# Antibody interface changes against a NifU family protein

A histidine on an exposed strand marks this site on a NifU family protein from Nannocystaceae. Around it lie helical arginines and glutamines and a patch of leucines. The binder is an antibody Fv. All structures and binding effects here are computed rather than measured, so they may not hold in an experiment.

Target sequence: MLDGEALIERVREVLAECRPMIQQDGGDLHLLDIKDDIVHVALSGNCIGCPSSQATLKQGIEKRLRLRIPQIKGVASPQLQ

Starting Fv: VH: QVQLVQSGAEVKKPGASVKVSCKASGYTSTDYVIHWVRQAPGQGLEWIGKILYDSGTAHFNQKFEDRATLTVDRSTSTVYMELSSLRSEDTAVYYCAKEFEGAMGYWGQGTTVTVSS VL: DIQMTQSPSSLSASVGDRVTITCRTSGNIYYVLAWYQQKPGKAPKLLIYNAKNLADAVPSRFSGSGSGTDYTLTISSLQPEDFATYYCQHYYSKPPTFGGGTKVEIK

Numbering is sequential along each chain and follows no antibody scheme. Each variant is built on, and compared with, the parent sequence, meaning the best design up to that point.

## Heavy-chain V33->A, E99->D, G102->Y; light-chain N50->F

In CDR-H3, heavy-chain E99 forms a salt bridge with target R19 and a hydrogen bond to Q23, while heavy-chain G102 grazes target R19, D28 and H30. Heavy-chain V33 brushes target Q23, and light-chain N50 hydrogen-bonds to the target L31 backbone.

Together, these changes are a large predicted loss for binding. No reliable pose emerges, so contacts cannot explain it, although a tyrosine may not fit where the glycine sits.

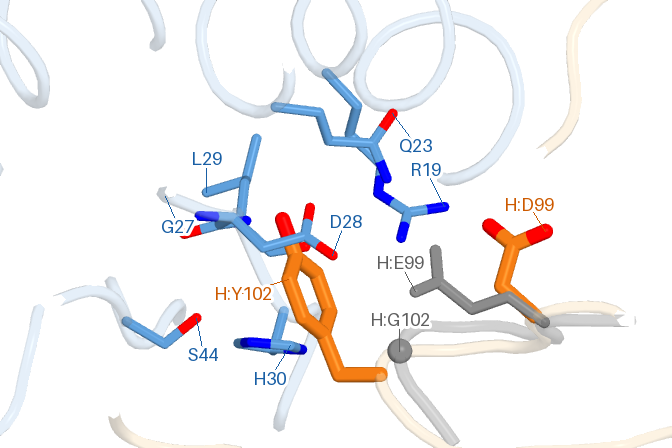
Heavy-chain G102->Y and E99->D, overlaid on the parent's pose near target R19, Q23, D28 and H30, with old side chains gray, new ones orange and target residues blue. Each close-up shows one of several predicted models, with close polar atoms joined by dashes; the discussion ignores those that don't recur across predictions.

## Heavy-chain G102->K; light-chain Y30->L

Heavy-chain G102 lies against the target strand, and light-chain Y30 in CDR-L1 rests on target P78 and Q79.

In this variant, predicted recognition of the target is far poorer than in the parent sequence. Again the complex has no dependable structure. Both variants so far put a large side chain at heavy-chain 102, which suggests crowding, but neither isolates that change.

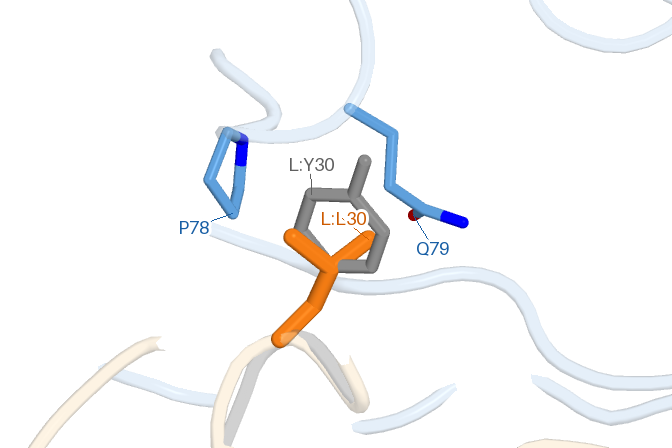
Light-chain Y30->L, overlaid on the parent's pose beside target P78 and Q79.

## Heavy-chain H59->S; light-chain N53->R, Y91->S, S93->K

Heavy-chain H59 in CDR-H2 hydrogen-bonds to the target Q23 backbone, and light-chain Y91 in CDR-L3 leans on target H30. Light-chain N53 skims target L31 and L32, and light-chain S93 skims target G45.

Were the binder to take on these changes, the expected result would be essentially no change in binding. The serines give up most of the old contacts, while light-chain K93 packs against target I48 and light-chain R53 just reaches target I8. Gains and losses may cancel. The parent sequence stays.

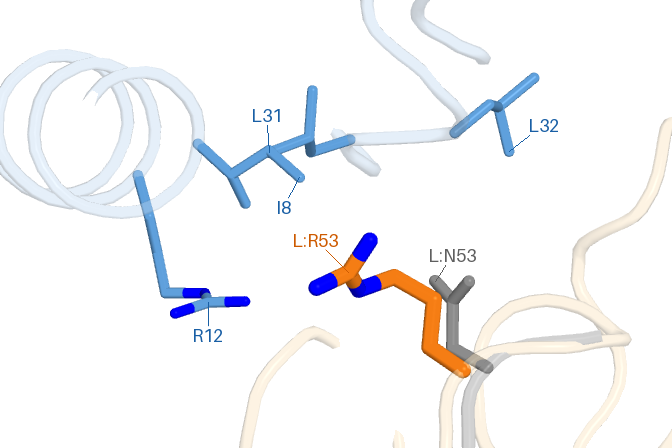
Light-chain N53->R with target I8, R12, L31 and L32.

## Heavy-chain S55->D, E99->T; light-chain Y30->T, Y31->D

Heavy-chain S55 in CDR-H2 hydrogen-bonds to target Q24, and heavy-chain E99 pairs with target R19. The two light-chain tyrosines cover target L32, P78 and Q79.

The modelled grip of this variant loosens sharply, and no trustworthy pose remains. Stripping aromatic rings from a largely nonpolar surface and removing the arginine's partner are both plausible causes.

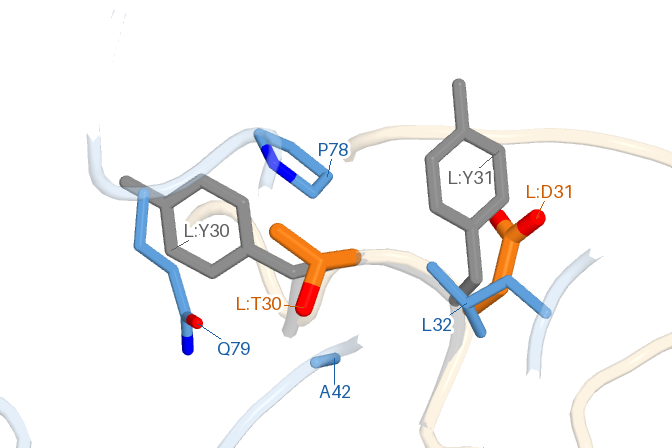
Light-chain Y30->T and Y31->D with target L32, A42, P78 and Q79.

## Heavy-chain F100->Y

Heavy-chain F100 in CDR-H3 has no lasting contact with the target.

Adding the hydroxyl is predicted to be binding-neutral, and the change is not kept. The tyrosine grazes target R12, and light-chain Y49 gains a hydrogen bond to that arginine. Such a bond may do little more than replace one to water.

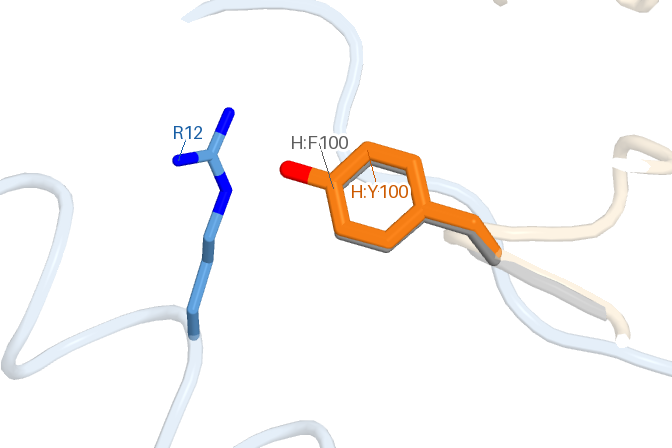
Heavy-chain F100->Y beside target R12.

## Heavy-chain H59->Y; light-chain Y49->P

Heavy-chain H59 bonds to the target Q23 backbone, and light-chain Y49, a framework residue, lightly meets target R12.

In this variant, computed recognition is poorer than in the parent sequence. Heavy-chain Y59 bonds to the target Q24 backbone and lies against G26, while the proline makes no stable contact. Light-chain N53 gains bonds to the backbone of target L31 and L32, but heavy-chain T57 stops packing against target Q24 and light-chain Y92 loses its bond to target Q79. Either change may shift how the Fv sits.

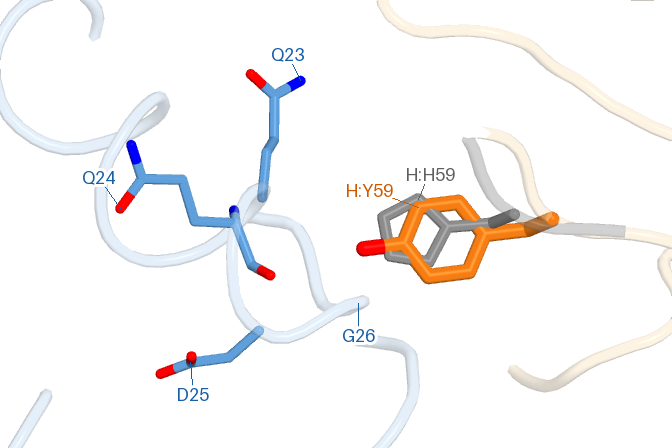
Heavy-chain H59->Y with target Q23, Q24, D25 and G26.

## Light-chain Y92->H, S93->A

In CDR-L3, light-chain Y92 rests on target S44, hydrogen-bonds to Q79 and pairs backbone to backbone with G45. Light-chain S93 only brushes target G45.

Were the binder to adopt both changes, binding would be expected to stay level, so the parent sequence stands. The histidine keeps the backbone pairing and bonds to the target L43 backbone, while light-chain K52 loses its salt bridge with target D33. Main-chain pairing needs no particular side chain, which may explain the tolerance.

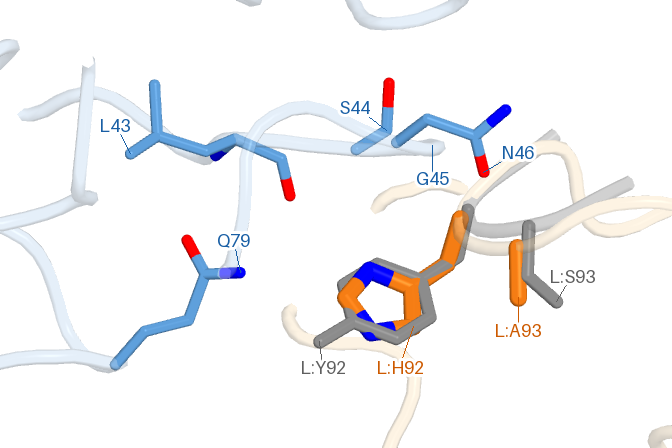
Light-chain Y92->H and S93->A with target L43, S44, G45 and Q79.

## Heavy-chain D31->Y

Heavy-chain D31 in CDR-H1 makes no consistent target contact.

The predicted grip of the D31->Y variant tightens. The tyrosine packs against target P20 and hydrogen-bonds to Q23. This change stands alone, so it earns the credit: it probably reaches a helix that the short aspartate cannot, offering a flat ring to the proline and a polar partner to the glutamine. This variant becomes the parent sequence.

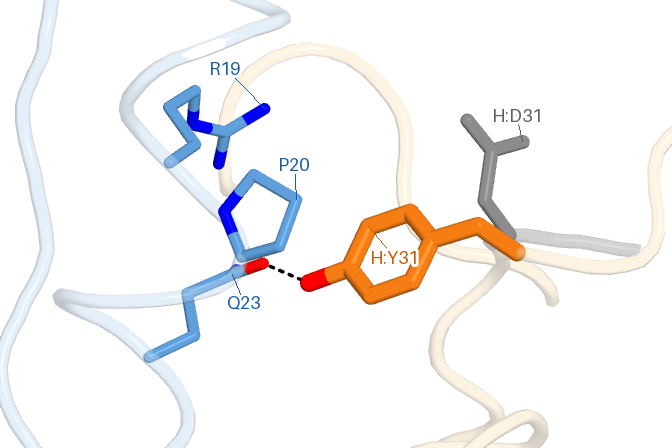
Heavy-chain D31->Y with target R19, P20 and Q23.

## Heavy-chain Y31->P; light-chain Y30->H

Heavy-chain Y31 now engages target P20 and Q23, and light-chain Y30 covers target P78 and Q79.

This pair of changes is a computed loss for binding. The new proline still meets target P20 but lacks the bond to Q23, and the histidine retains only target Q79. Light-chain Y92 also slips off target S44. The smaller rings probably cover too little of the site.

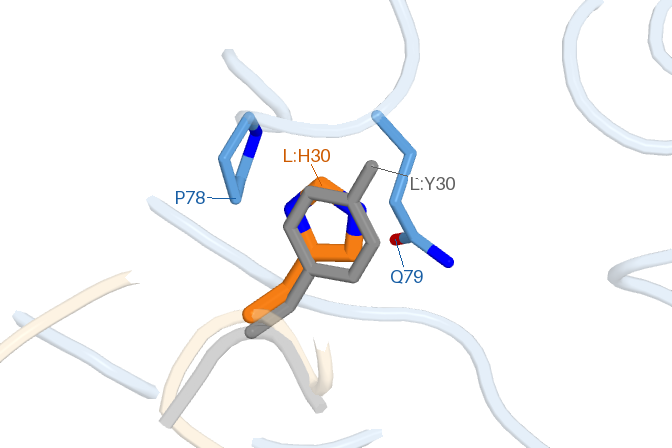
Light-chain Y30->H with target P78 and Q79.

## Heavy-chain Y31->F, E99->N

Heavy-chain Y31 and E99 both hydrogen-bond to target Q23. The glutamate also pairs with target R19, though it sits near the like-charged target D28.

In this variant, modelled recognition falls below that of the parent sequence. The phenylalanine stays on target P20 and the asparagine bonds to target D28, but the salt bridge and both bonds to Q23 disappear. These losses seem to outweigh the relieved repulsion and new heavy-chain bonds to the backbone of target Q24 and G26.

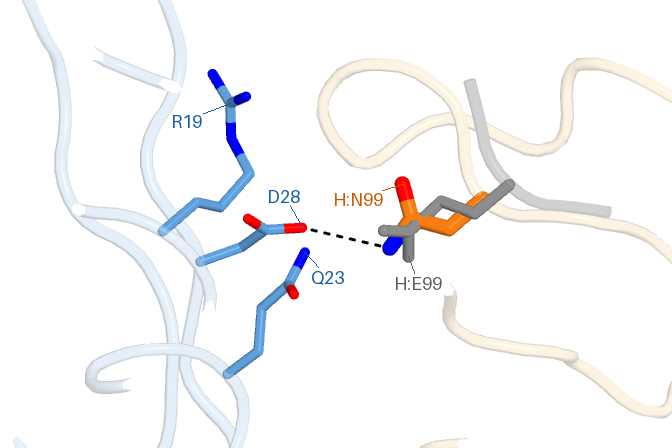
Heavy-chain E99->N with target R19, Q23 and D28.

## Heavy-chain Y31->F, S55->D

Heavy-chain Y31 bonds to target Q23, and heavy-chain S55 to target Q24.

Were the binder to take on this pair, the predicted result would be a loss of binding. The phenylalanine lies against target P20 and Q23 without a hydrogen bond. The aspartate still bonds to target Q24, but heavy-chain T57 no longer does. Both phenylalanine variants suggest that the tyrosine hydroxyl matters, although each carries a second change.

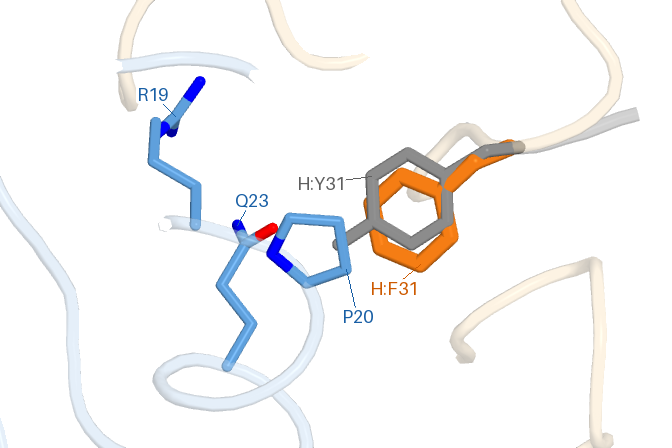
Heavy-chain Y31->F with target R19, P20 and Q23.

## Heavy-chain Y31->S; light-chain N50->Q

Heavy-chain Y31 spans target P20 and Q23, and light-chain N50 in CDR-L2 bonds to the target L31 backbone.

The computed grip of this variant loosens. Serine hardly reaches target P20, and the glutamine trades the backbone bond for packing against target H30 and L32. The salt bridge from light-chain K52 to target D33 also goes. Length may matter at both positions, with serine too short and glutamine too long.

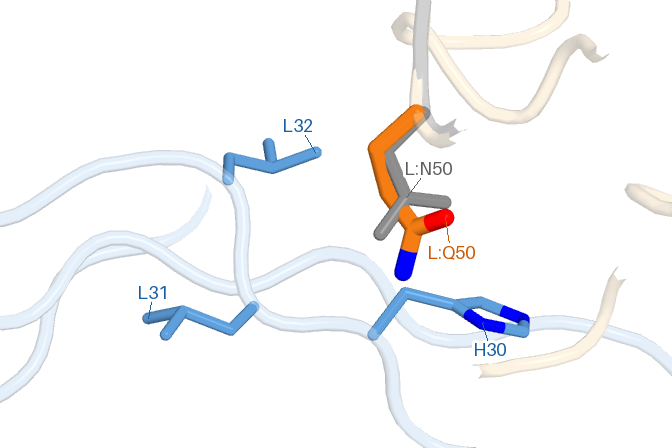
Light-chain N50->Q with target H30, L31 and L32.

## Heavy-chain S55->T; light-chain N53->F

Heavy-chain S55 bonds to target Q24, while light-chain N53 in CDR-L2 only skims target L31 and L32.

The two changes are a predicted gain for binding. Threonine keeps the bond and adds packing against target Q24, and phenylalanine settles onto target I8, L31 and L32, although light-chain Y92 leaves target S44. Burying the nonpolar patch is a likely contributor, but the two effects cannot be separated. Both changes enter the parent sequence.

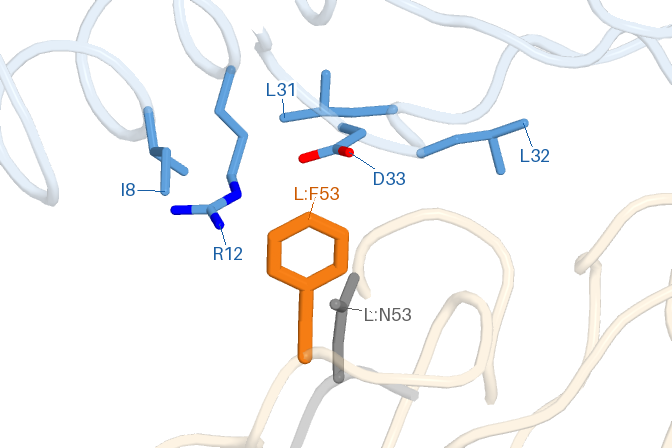
Light-chain N53->F with target I8, R12, L31, L32 and D33.

## Heavy-chain Y53->F

Heavy-chain Y53 sits in CDR-H2 without a stable target contact.

In the Y53->F variant, predicted recognition about equals that of the parent sequence. Phenylalanine makes no lasting contact either, so the hydroxyl appears unimportant to the interface. The change is not carried forward.

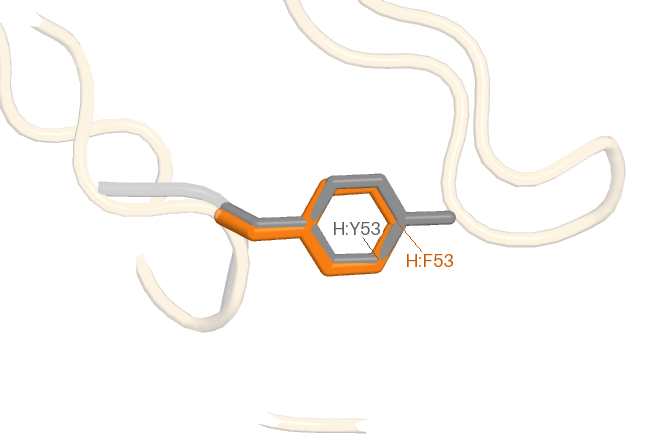
Heavy-chain Y53->F, with no target residue near enough to draw.

## Heavy-chain Y31->R, V33->F; light-chain Y30->K, Y91->G

Heavy-chain Y31 holds target P20 and Q23, and heavy-chain V33 grazes the same glutamine. Light-chain Y30 covers target P78 and Q79, and light-chain Y91 covers target H30.

Were the binder to accept all four changes, the expected result would be weaker binding. The arginine bonds to target Q24 and the P20 backbone, and the phenylalanine lies on target Q23 and G26. However, heavy-chain T55 and T57 lose their bonds to target Q24, the lysine keeps only target P78, and the glycine scarcely meets target H30. The new contacts apparently do not repay those lost.

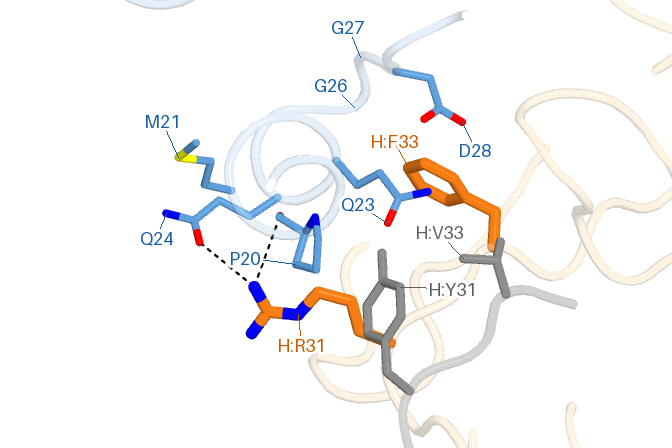
Heavy-chain Y31->R and V33->F with target P20, Q23, Q24 and G26.

## Heavy-chain T57->V, E99->D, F100->Y, M104->A

Heavy-chain T57 bonds to and packs against target Q24. In the current parent sequence, heavy-chain E99 bonds to target Q23 and lies near D28, but has no salt bridge with R19. Heavy-chain F100 and M104 make no persistent target contact.

The modelled grip of this variant tightens, and it becomes the parent sequence. The aspartate restores the salt bridge with target R19, though still near D28, and heavy-chain E101 gains a backbone hydrogen bond to target H30. Valine only brushes target Q24, tyrosine brushes target R12, and alanine stays clear. CDR-H3 may seat better, but no single change can claim the gain. E99->D also appears in the first variant, so its companions or context probably account for that loss.

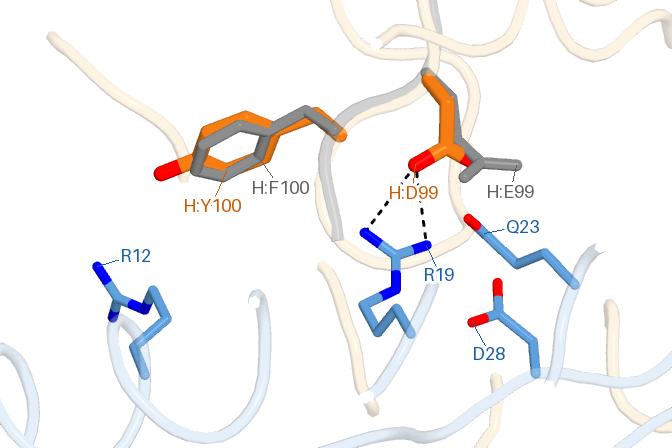
Heavy-chain E99->D and F100->Y with target R12, R19, Q23 and D28.

## Heavy-chain H59->W; light-chain Y30->F, Y91->R, S93->D

Heavy-chain H59 bonds to the target Q23 backbone and rests on G26. Light-chain Y30 covers target P78 and Q79, light-chain Y91 covers target H30, and light-chain S93 skims target G45 and I48.

These changes are a predicted loss for binding and are not kept. Tryptophan spreads over target Q24, D25 and G26 without the backbone bond, and arginine makes little contact with target H30. Phenylalanine preserves the old packing, and aspartate meets target I48. Despite new bonds to target P20 and R12, heavy-chain Y31 loses its bond to target Q23, and heavy-chain E101 its bond to target H30. The bulky tryptophan or the new charges may displace neighbouring loops.

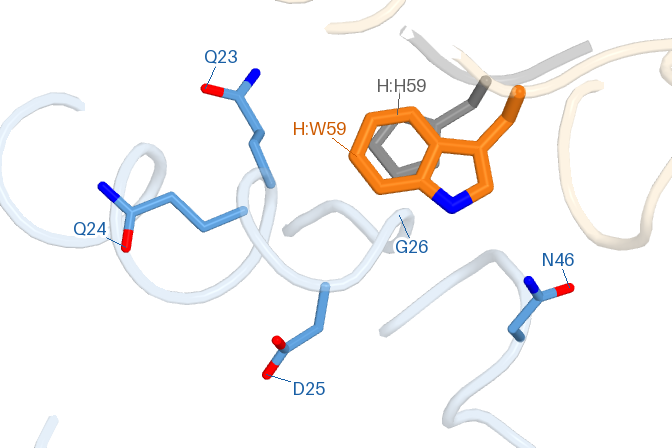
Heavy-chain H59->W with target Q23, Q24, D25 and G26.

## Heavy-chain D31->Y, S55->T, T57->V, E99->D, F100->Y, M104->A with light-chain N53->F

The best design overall combines these changes and is predicted to bind far better than the starting Fv.

Final Fv: VH: QVQLVQSGAEVKKPGASVKVSCKASGYTSTYYVIHWVRQAPGQGLEWIGKILYDTGVAHFNQKFEDRATLTVDRSTSTVYMELSSLRSEDTAVYYCAKDYEGAAGYWGQGTTVTVSS VL: DIQMTQSPSSLSASVGDRVTITCRTSGNIYYVLAWYQQKPGKAPKLLIYNAKFLADAVPSRFSGSGSGTDYTLTISSLQPEDFATYYCQHYYSKPPTFGGGTKVEIK

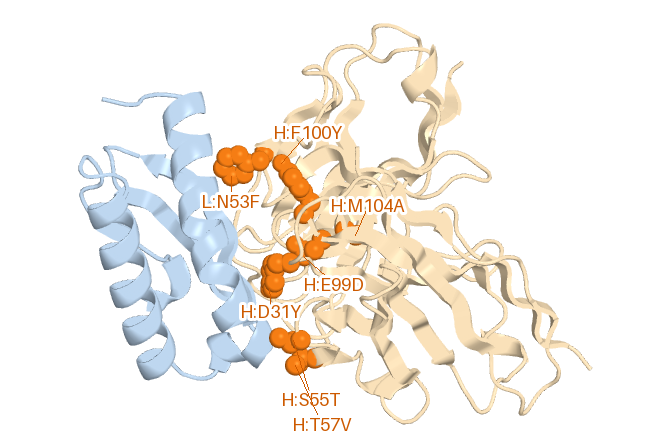
The whole final complex, with the target pale blue, the binder pale orange and side chains that differ from the start as orange spheres.

## What this target wants from a binder

Along the helix bearing target P20, Q23 and Q24, the predictions favor tyrosine at heavy-chain 31, the only gain traced to a single change. Heavy-chain L52 and T55 pack against the glutamines, and heavy-chain H59 bonds to the helix backbone. Acidic side chains at heavy-chain 99 and 101 pair with target R19 and R12, respectively.

Across the rest of the site, the predictions favor aromatic cover: light-chain F53 and Y31 on the target leucines, light-chain Y30 on target P78 and Q79, and light-chain Y91, beside V32, on target H30. Light-chain N50 and Y92 bond to the target backbone, and light-chain K52 pairs with target D33. Light-chain 91 to 93 allow some variation, as does heavy-chain 53.

The predictions disfavor large side chains at heavy-chain 102, neutral residues at heavy-chain 99, rings larger than histidine at heavy-chain 59, and replacement of heavy-chain Y31 or light-chain Y30 or N50. Each of these cautions comes from variants with several changes, so each is an inference.